Side-chain replacements in a nanobody designed against a DUF3010 protein

The starting design was a nanobody (VHH) modelled against a DUF3010 domain-containing protein from Gammaproteobacteria, where it lay across a strand and a neighbouring stretch of loop and helix. All structures and binding outcomes described here were computed, and none came from an assay.

Target sequence: MKICAVELRSNEAVICLLSKSNGLFDIPECRAQKFIMQDSLNNEEMKKFQQTFQKLLNDYNVDRVVIRTRETRGKFAGSAVGFKLEAALQLIDGVEVDFMTNQEIKERLKRNPLGIEFRATGLRQFQEAAFMTGYAYLSK

Starting nanobody: QVQLVESGGGLVQAGGSLRLSCAASGSISSFNAMGWYRQAPGKQRELVAAIYKDGSIKYADSVKGRFTLSRDNAKNTVYLQMNSLKPEDTAVYYCNVFDRSLYWGQGTQVTVSS

Structure prediction before any mutation:
């Protein structure tokens, strides 16, 4: 199964492709590491974000998108722009979107630690949260 | 597909030395990281030493000055020279290779008696 793990932060969607097949964990090559929304009040920018993301999912044969949840209320609530991007991803035709809470991620990583330093992945440092979300999702 | 062959583990007295070897075989276009991790009973696996694609080497603080990681590029092999061994170095030592996929060796036991 190949997934696109997503961390939504500020006005960005940070991504990482991950797959697991026959117990072998793999980080597929990907042309993009993040998408930035400059103006979420611009209808064409929102449509372009969705279309660009859908094209990436199709081009890499991604089976599903996995999004790290964020609080909707309170001191630590996620950004409004981030929730708009989340909704745009959920509305992509023909793609399945799953969610991982911080608690679920923590519990799965405790049972199935990565076992290596993140640097060994070769990913950018800003992708760590997205990667750990996807790794936890695939580790059940 | 990569296979990792570890050797050099065993029983040694405190203050002694061991040299671990890990030979990588199979089809590897490049390594992003190669190195050694260890796991003592009841503890999580921890980094011992790793060499990264840019040639830099990282050591765990607990082994700096005592352990030396080296690589033989011609043989696709990394070595871990372990000097001044202590009982707390007792663990299963795992070779690790990351290219696009994550590979682990089967592990080799190192036991340091006082």
């Amino acid at each position: 199964m190949k997934i696109c793990a997503v961390e939504l932060r500020s006005n960005e969607a940070v991504i990482c492709l991950l797959s697991k097949s026959n117990g072998l964990f793999d980080i597929p090559e990907c042309r993009a590491q993040k998408f930035i929304m400059q103006d979420s009040l611009n209808n064409e920018e929102m449509k372009k974000f969705q279309q660009t993301f859908q094209k990436l999912l199709n081009d890499y044969n991604v089976d599903r998108v996995v999004i790290r949840t964020r609080e909707t209320r309170g001191k630590f609530a996620g950004s409004a722009v981030g929730f708009k991007l989340e909704a745009a991803l959920q509305l992509i035709d023909g793609v399945e979107v799953d969610f991982m809470t911080n608690q679920e991620i923590k519990e799965r990583l405790k049972r199935n630690p990565l076992g290596i330093e993140f640097r060994a992945t070769g990913l950018r440092q800003f992708q760590e949260a997205a990667f750990m979300t996807g790794y936890a999702y695939l580790s059940k | 597909q990569v296979q990792l062959v570890e050797s050099g583990g065993g029983l040694v007295q405190a203050g002694g030395s061991l040299r671990l070897s890990c030979a990588a075989s199979g089809s590897i276009s490049s390594f992003n990281a190669m190195g050694w991790y260890r796991q003592a009973p009841g503890k999580q696996r921890e980094l011992v030493a790793a060499i990264y694609k840019d040639g830099s080497i990282k050591y765990a603080d607990s082994v700096k000055g005592r352990f030396t990681l080296s690589r033989d590029n011609a043989k696709n092999t990394v070595y871990l020279q372990m000097n001044s061994l202590k009982p707390e170095d007792t663990a299963v030592y795992y070779c690790n290779v990351f290219d696009r996929s994550l590979y682990w060796g089967q592990g080799t036991q190192v036991t340091v008696s006082s």

Residues are numbered sequentially along each chain, without an antibody scheme. In the binder's CDR3, Arg100 and Leu102 made main-chain hydrogen bonds with target Ile27 and Phe25. Framework residues Tyr37 and Trp104 covered target Gly115 and Ile116, CDR2 faced target Glu117 and Arg119, and CDR1 rested near target Ala120 and Gly122. Each variant was made from the best design so far and compared with it.

The first variant had proline in place of Tyr52, a CDR2 residue that hydrogen-bonded to target Glu117 and lay against Arg119 and Ala120. This was predicted to be severely damaging. No reliable binding pose emerged, perhaps because proline could not supply the ring's broad surface and also constrained the backbone.

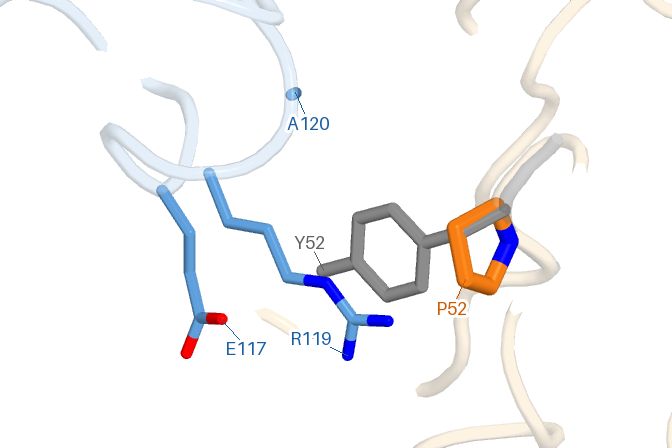
Proline (orange) in place of Tyr52 (gray), laid onto the earlier design's pose, with target Glu117, Arg119 and Ala120 (blue). Only one of the repeated predictions is pictured each time, with dashes for its possible hydrogen bonds; the discussion ignores those that don't recur across predictions.

Arginine in place of Lys58 was combined with valine in place of Arg100. The original residues formed salt bridges with target Glu117 and Asp26, respectively. The pair was expected to hurt. The nanobody could not be placed with confidence, and the effects of the two replacements could not be separated.

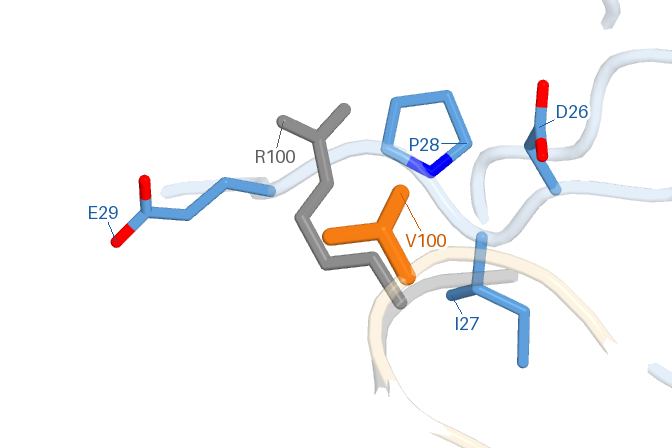
Valine in place of Arg100, with target Asp26, Ile27, Pro28 and Glu29.

Another variant carried serine in place of Lys58, the salt-bridge partner of target Glu117. It was predicted to be tolerated, with no real change, and was not kept. Serine only grazed target Arg119, and binder Tyr52 lost its hydrogen bond to Glu117, suggesting that these polar contacts with the glutamate contributed little.

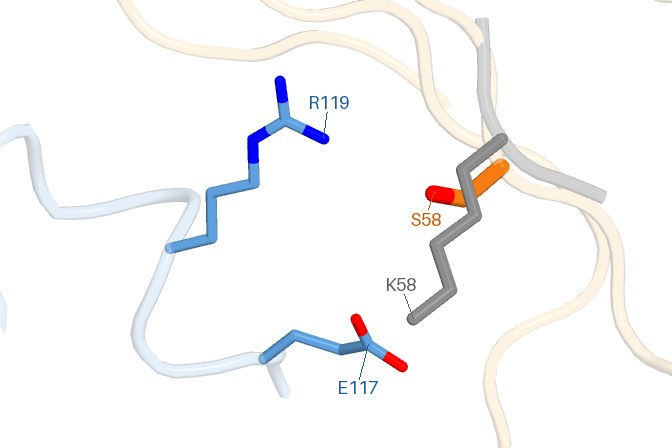
Serine in place of Lys58, with target Glu117 and Arg119.

In CDR3, alanine was tried in place of Ser101, which touched target Leu24 and hydrogen-bonded to Asp26. This was expected neither to help nor to hurt, and serine stayed. Alanine rested against both target residues without the hydrogen bond, so the hydroxyl appeared dispensable.

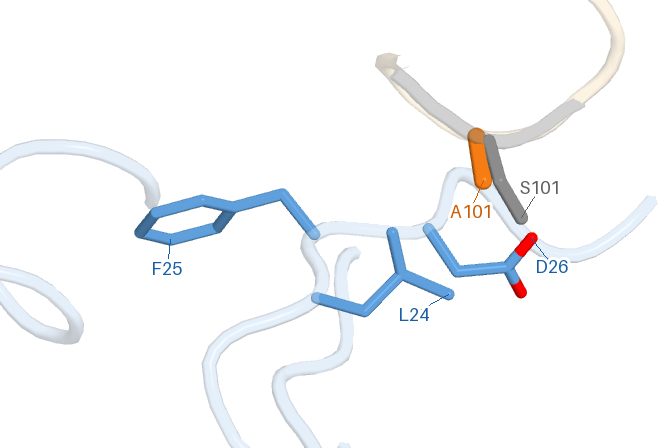
Alanine in place of Ser101, with target Leu24, Phe25 and Asp26.

Serine in place of Ala33 came together with valine in place of Asp99. Ala33, in CDR1, sat against target Ala120, while Asp99, in CDR3, had no consistent target contact. The combination was predicted to be damaging. Serine added a hydrogen bond to the Ala120 backbone, binder Arg100 settled against target Asp26, and valine found no steady partner. These contacts did not explain the loss.

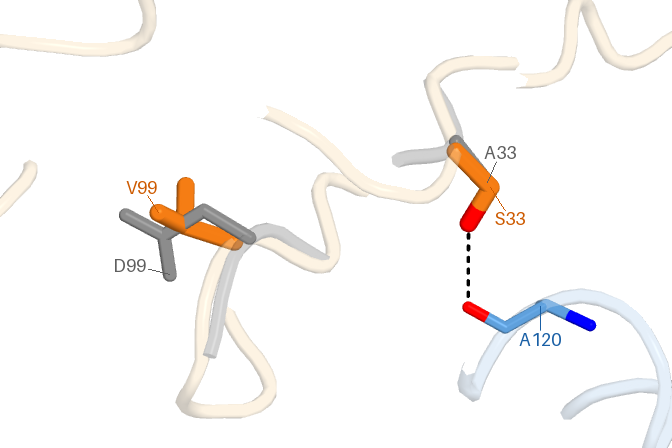
Serine in place of Ala33 and valine in place of Asp99, with target Ala120.

Next came valine in place of Phe98, a CDR3 residue whose ring touched target Ile27, Ile116, Ala120 and Thr121. The replacement was predicted to be advantageous, and this became the best design so far. Valine retained only the Ala120 contact, but binder Leu102 now reached target Ile27. A smaller hydrophobic side chain may have let the loop fit more comfortably against the target.

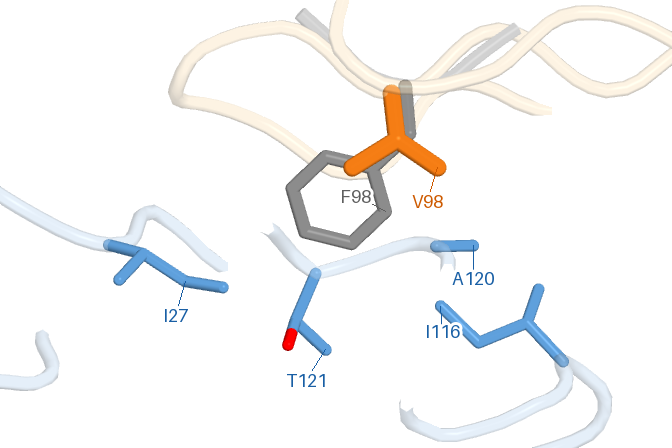
Valine in place of Phe98, with target Ile27, Ile116, Ala120 and Thr121.

With Val98 carried forward, tryptophan was put in place of Arg100, which in this design held target Ile27 through a main-chain hydrogen bond. It was expected to hurt badly. The bond survived, and the indole lay against target Glu29. A bulky, mostly nonpolar group was probably a poor match for this acidic part of the surface.

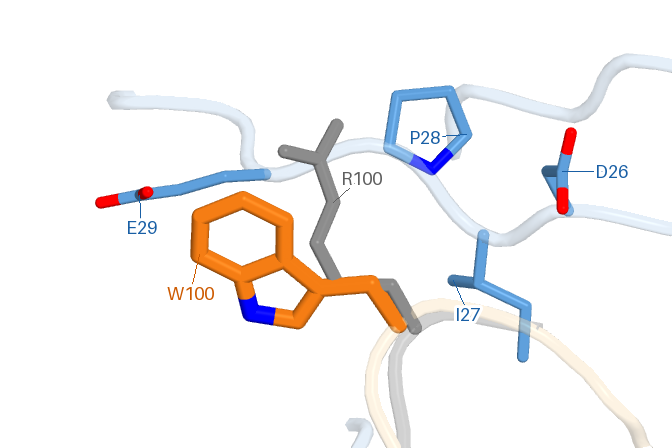
Tryptophan in place of Arg100, with target Asp26, Ile27, Pro28 and Glu29.

In CDR2, arginine was introduced in place of Ser56, a hydrogen-bond partner of target Arg119. The prediction was that this would be damaging. The new arginine pressed against Arg119, bringing positive charges together, and binder Asn32 lost its packing against target Thr121 and Gly122. Repulsion was a likely cause and may have shifted the binder.

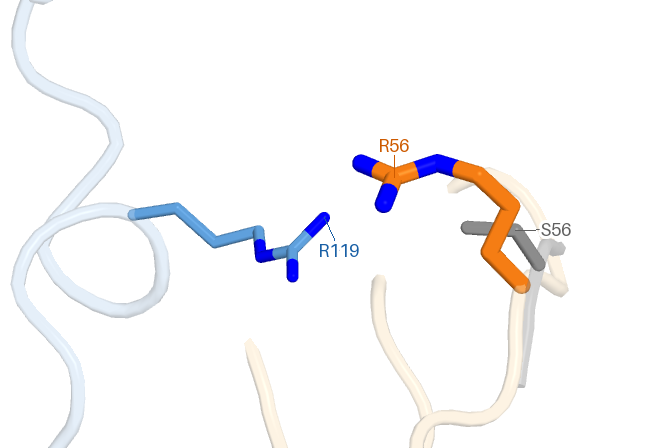
Arginine in place of Ser56, with target Arg119.

Glycine was then tried in place of Asn96, which sat at the base of CDR3 and only brushed target Ile116. This was predicted to be highly damaging. Glycine made no lasting target contact. Binder Gln44 gained a contact with target Pro113, but Tyr37 lost a hydrogen bond to the target's Glu117 backbone and Leu102 parted from Ile27. Asn96 may therefore have supported the shape of the binding surface, a job for which flexible glycine is poorly suited.

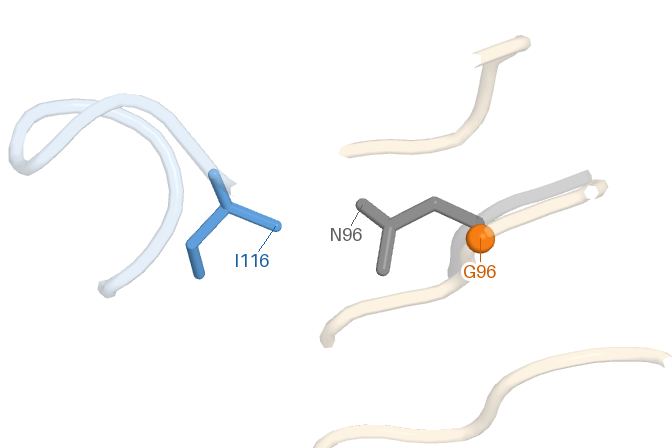
Glycine in place of Asn96, with target Ile116.

One variant paired leucine in place of Asn32 with isoleucine in place of Arg100. Asn32, in CDR1, hydrogen-bonded to the backbone of target Thr121 and touched Gly122, while Arg100 made its main-chain bond to Ile27. Together the replacements were expected to hurt greatly. No dependable pose was found. Both put hydrocarbon near polar target groups, and either could have been responsible.

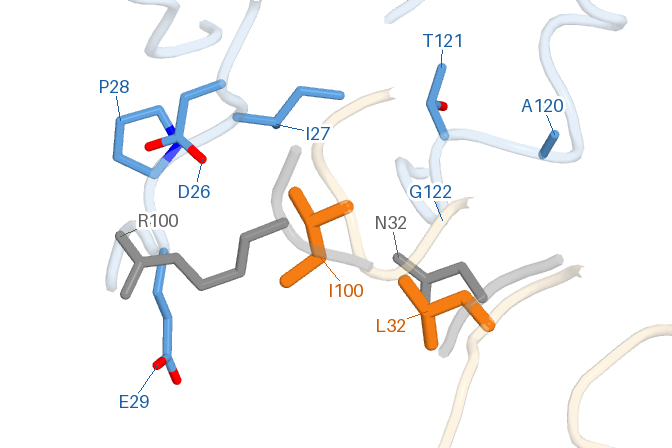
Isoleucine in place of Arg100 and leucine in place of Asn32, laid onto the earlier design's pose, with target Asp26 to Glu29 and Ala120 to Gly122.

Leucine was tested in place of Tyr52, which still contacted target Glu117, Arg119 and Ala120. The variant was predicted to be damaging. Leucine touched only Arg119, and binder Ser56 lost its hydrogen bond to that arginine. A branched side chain seemed less able than a flat ring to cover the helix and hold Arg119 in position.

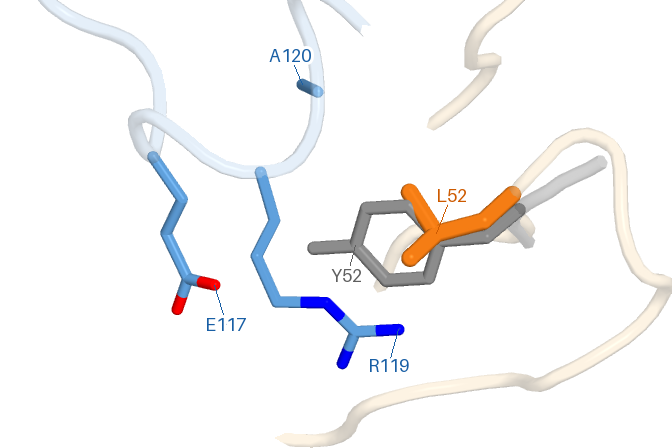
Leucine in place of Tyr52, with target Glu117, Arg119 and Ala120.

Aspartate in place of Tyr52 put a negative charge where the ring had met the same target residues. It was expected to hurt severely. The binding pose became uncertain. Any attraction to target Arg119 was presumably outweighed by the loss of packing surface, and possibly by repulsion from Glu117.

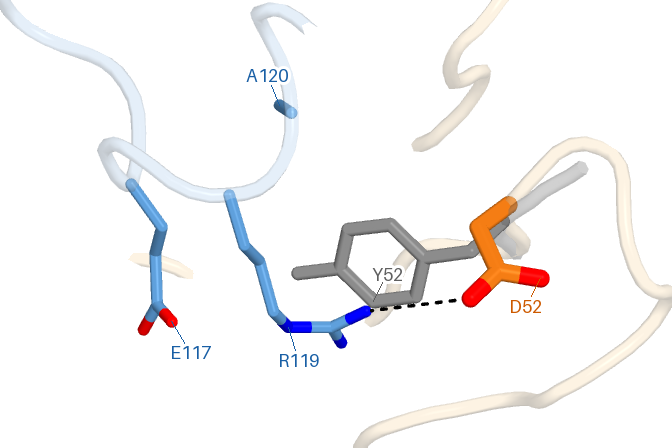
Aspartate in place of Tyr52, with target Glu117, Arg119 and Ala120.

Arginine in place of Asn32 was paired with phenylalanine in place of Ser101. The asparagine had contacted target Thr121 and Gly122, and the serine target Leu24 and Asp26. This combination was expected to help, and both replacements joined Val98 in the best design so far. Arg32 kept the hydrogen bond to the Thr121 backbone, added one to the backbone of target Ile27 and formed a salt bridge with Glu29. Phe101 lay against Leu24 and Asp26 without the serine's hydrogen bond. Arginine's reach across both target segments and the ring's larger surface were each plausible contributors, but neither was tested alone.

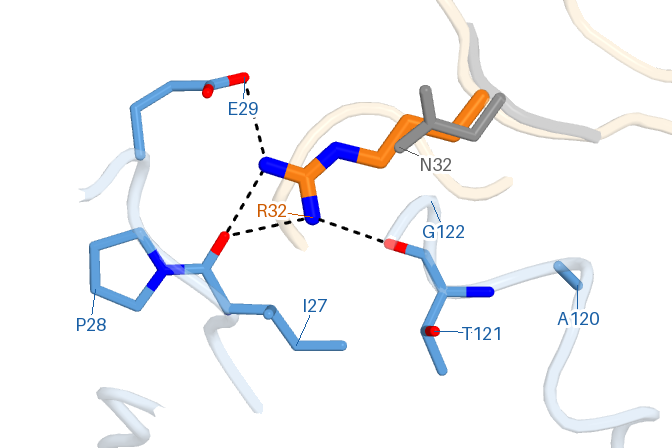
Arginine in place of Asn32, with target Ile27 to Glu29 and Ala120 to Gly122.

On that background, leucine was put in place of Arg100, which now formed a salt bridge with target Asp26, touched Pro28 and kept its main-chain bond to Ile27. The replacement was predicted to be very damaging. The complex had no well-defined pose. As with tryptophan, a sizeable nonpolar side chain appeared unsuited to the neighbourhood of target Asp26 and Glu29.

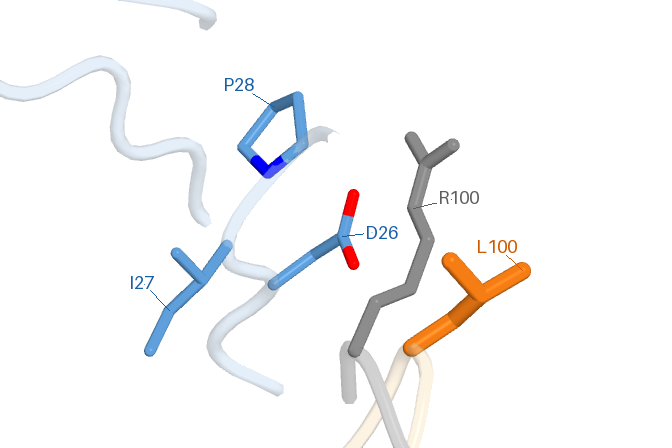
Leucine in place of Arg100, with target Asp26, Ile27 and Pro28.

Phenylalanine in place of Tyr52 was combined with asparagine in place of Asp54. In this design the tyrosine rested on target Arg119 and Ala120, and the aspartate formed a salt bridge with Arg119. The pair was predicted to be tolerated, without benefit, and was not carried forward. Phenylalanine preserved the packing, while asparagine hydrogen-bonded to Arg119. The ring thus seemed to matter more than its hydroxyl, and a neutral polar partner for Arg119 seemed sufficient at position 54.

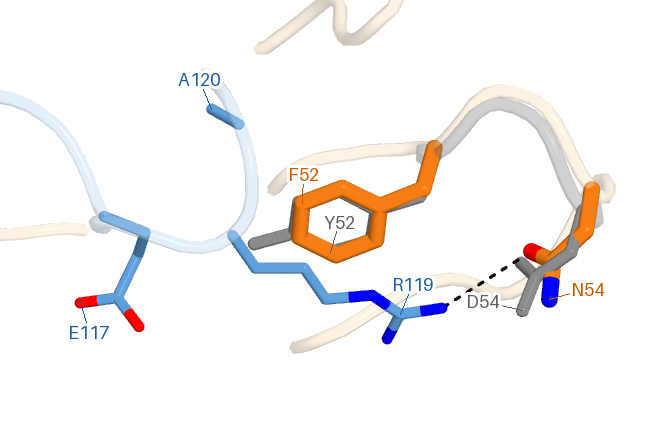
Phenylalanine in place of Tyr52 and asparagine in place of Asp54, with target Glu117, Arg119 and Ala120.

Another pairing put valine in place of Tyr52, which lay on target Arg119 and Ala120, and methionine in place of Arg100, which contacted target Asp26, Ile27 and Pro28. It was expected to hurt a great deal. No trustworthy arrangement of the complex was obtained. Both replacements resembled earlier unfavorable ones, but their shares of the loss were unknown.

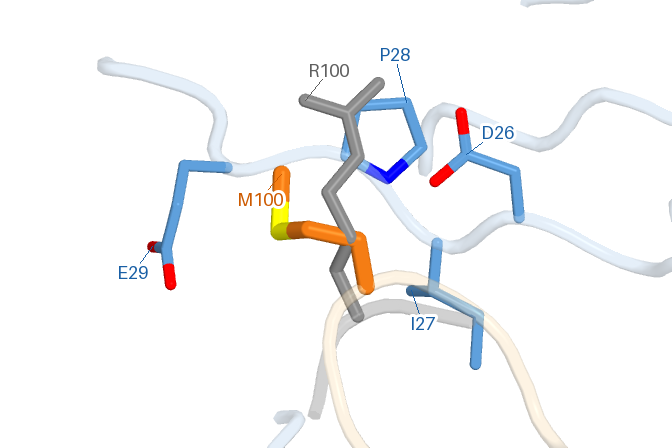
Methionine in place of Arg100, laid onto the earlier design's pose, with target Asp26, Ile27, Pro28 and Glu29.

Glycine was tried in place of Arg100, the residue contacting target Asp26, Ile27 and Pro28. This was predicted to be advantageous, and glycine entered the best design so far. The salt bridge and side-chain packing disappeared, but the main-chain bond to Ile27 remained, and the backbone of binder Phe101 gained a hydrogen bond to Asp26. The position probably worked mainly through its backbone, which glycine may have freed to align with the target strand.

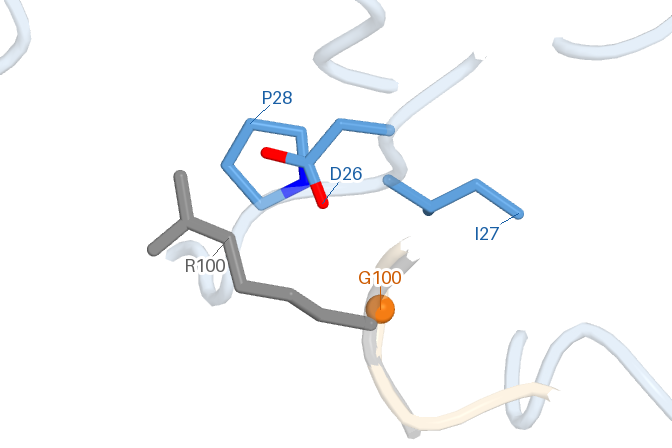
Glycine in place of Arg100, with target Asp26, Ile27 and Pro28.

With Gly100 retained, isoleucine was put in place of Tyr52, still lying against target Arg119 and Ala120. The variant was predicted to be strongly damaging, and tyrosine stayed. No convincing pose was found, consistent with the idea that a branched aliphatic side chain could not stand in for the ring.

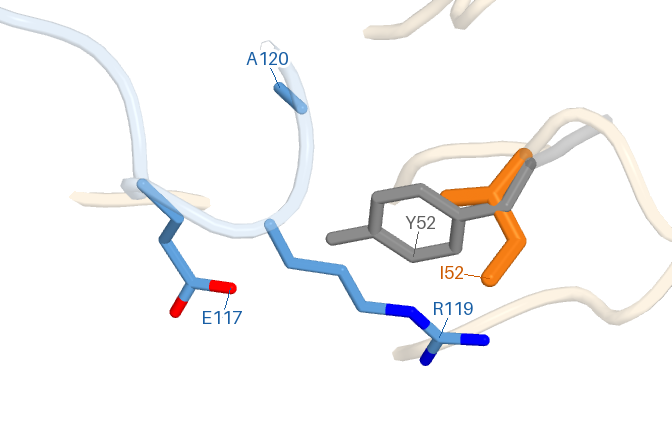
Isoleucine in place of Tyr52, laid onto the earlier design's pose, with target Glu117, Arg119 and Ala120.

The best design overall carried arginine in place of Asn32, valine in place of Phe98, glycine in place of Arg100 and phenylalanine in place of Ser101. It was predicted to be far better than the starting design, and its interface was modelled with confidence.

Final nanobody: QVQLVESGGGLVQAGGSLRLSCAASGSISSFRAMGWYRQAPGKQRELVAAIYKDGSIKYADSVKGRFTLSRDNAKNTVYLQMNSLKPEDTAVYYCNVVDGFLYWGQGTQVTVSS

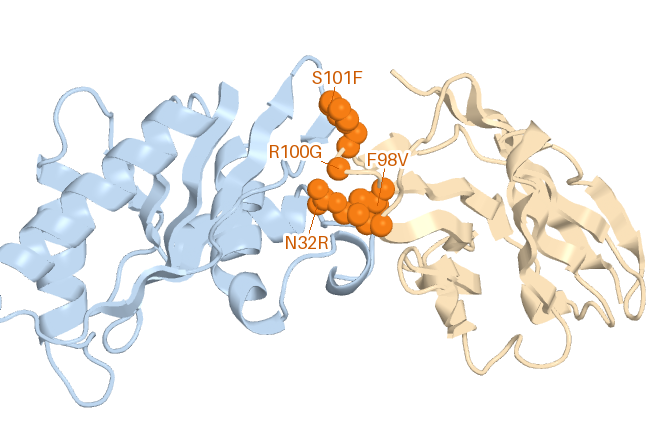
The whole final complex, with the target in pale blue, the binder in pale orange and the side chains that differ from the start as orange spheres.

Taken together, the predictions favored a binder that paired its CDR3 backbone with target Phe25 to Ile27 while covering the segment from Gly115 to Thr121. Binder positions 100 to 102 carried the main-chain bonds, with glycine preferred at 100 and arginine workable. Compact, hydrophobic valine suited position 98 better than phenylalanine. Arginine at 32, reaching target Glu29, and phenylalanine at 101, against target Leu24, were favored as a pair. Position 52 called for an aromatic ring over target Arg119 and Ala120, supported by acidic or neutral polar partners for that arginine at binder positions 54 and 56. Binder Tyr37, Leu102 and Trp104 surrounded target Ile116, although they were never varied, and the Lys58 salt bridge appeared optional in the starting design. The predictions disfavored nonaromatic residues at 52, sizeable hydrophobic side chains at 100, a positive charge at 56 beside target Arg119, and glycine at 96, where a residue with little direct contact seemed to support its neighbours.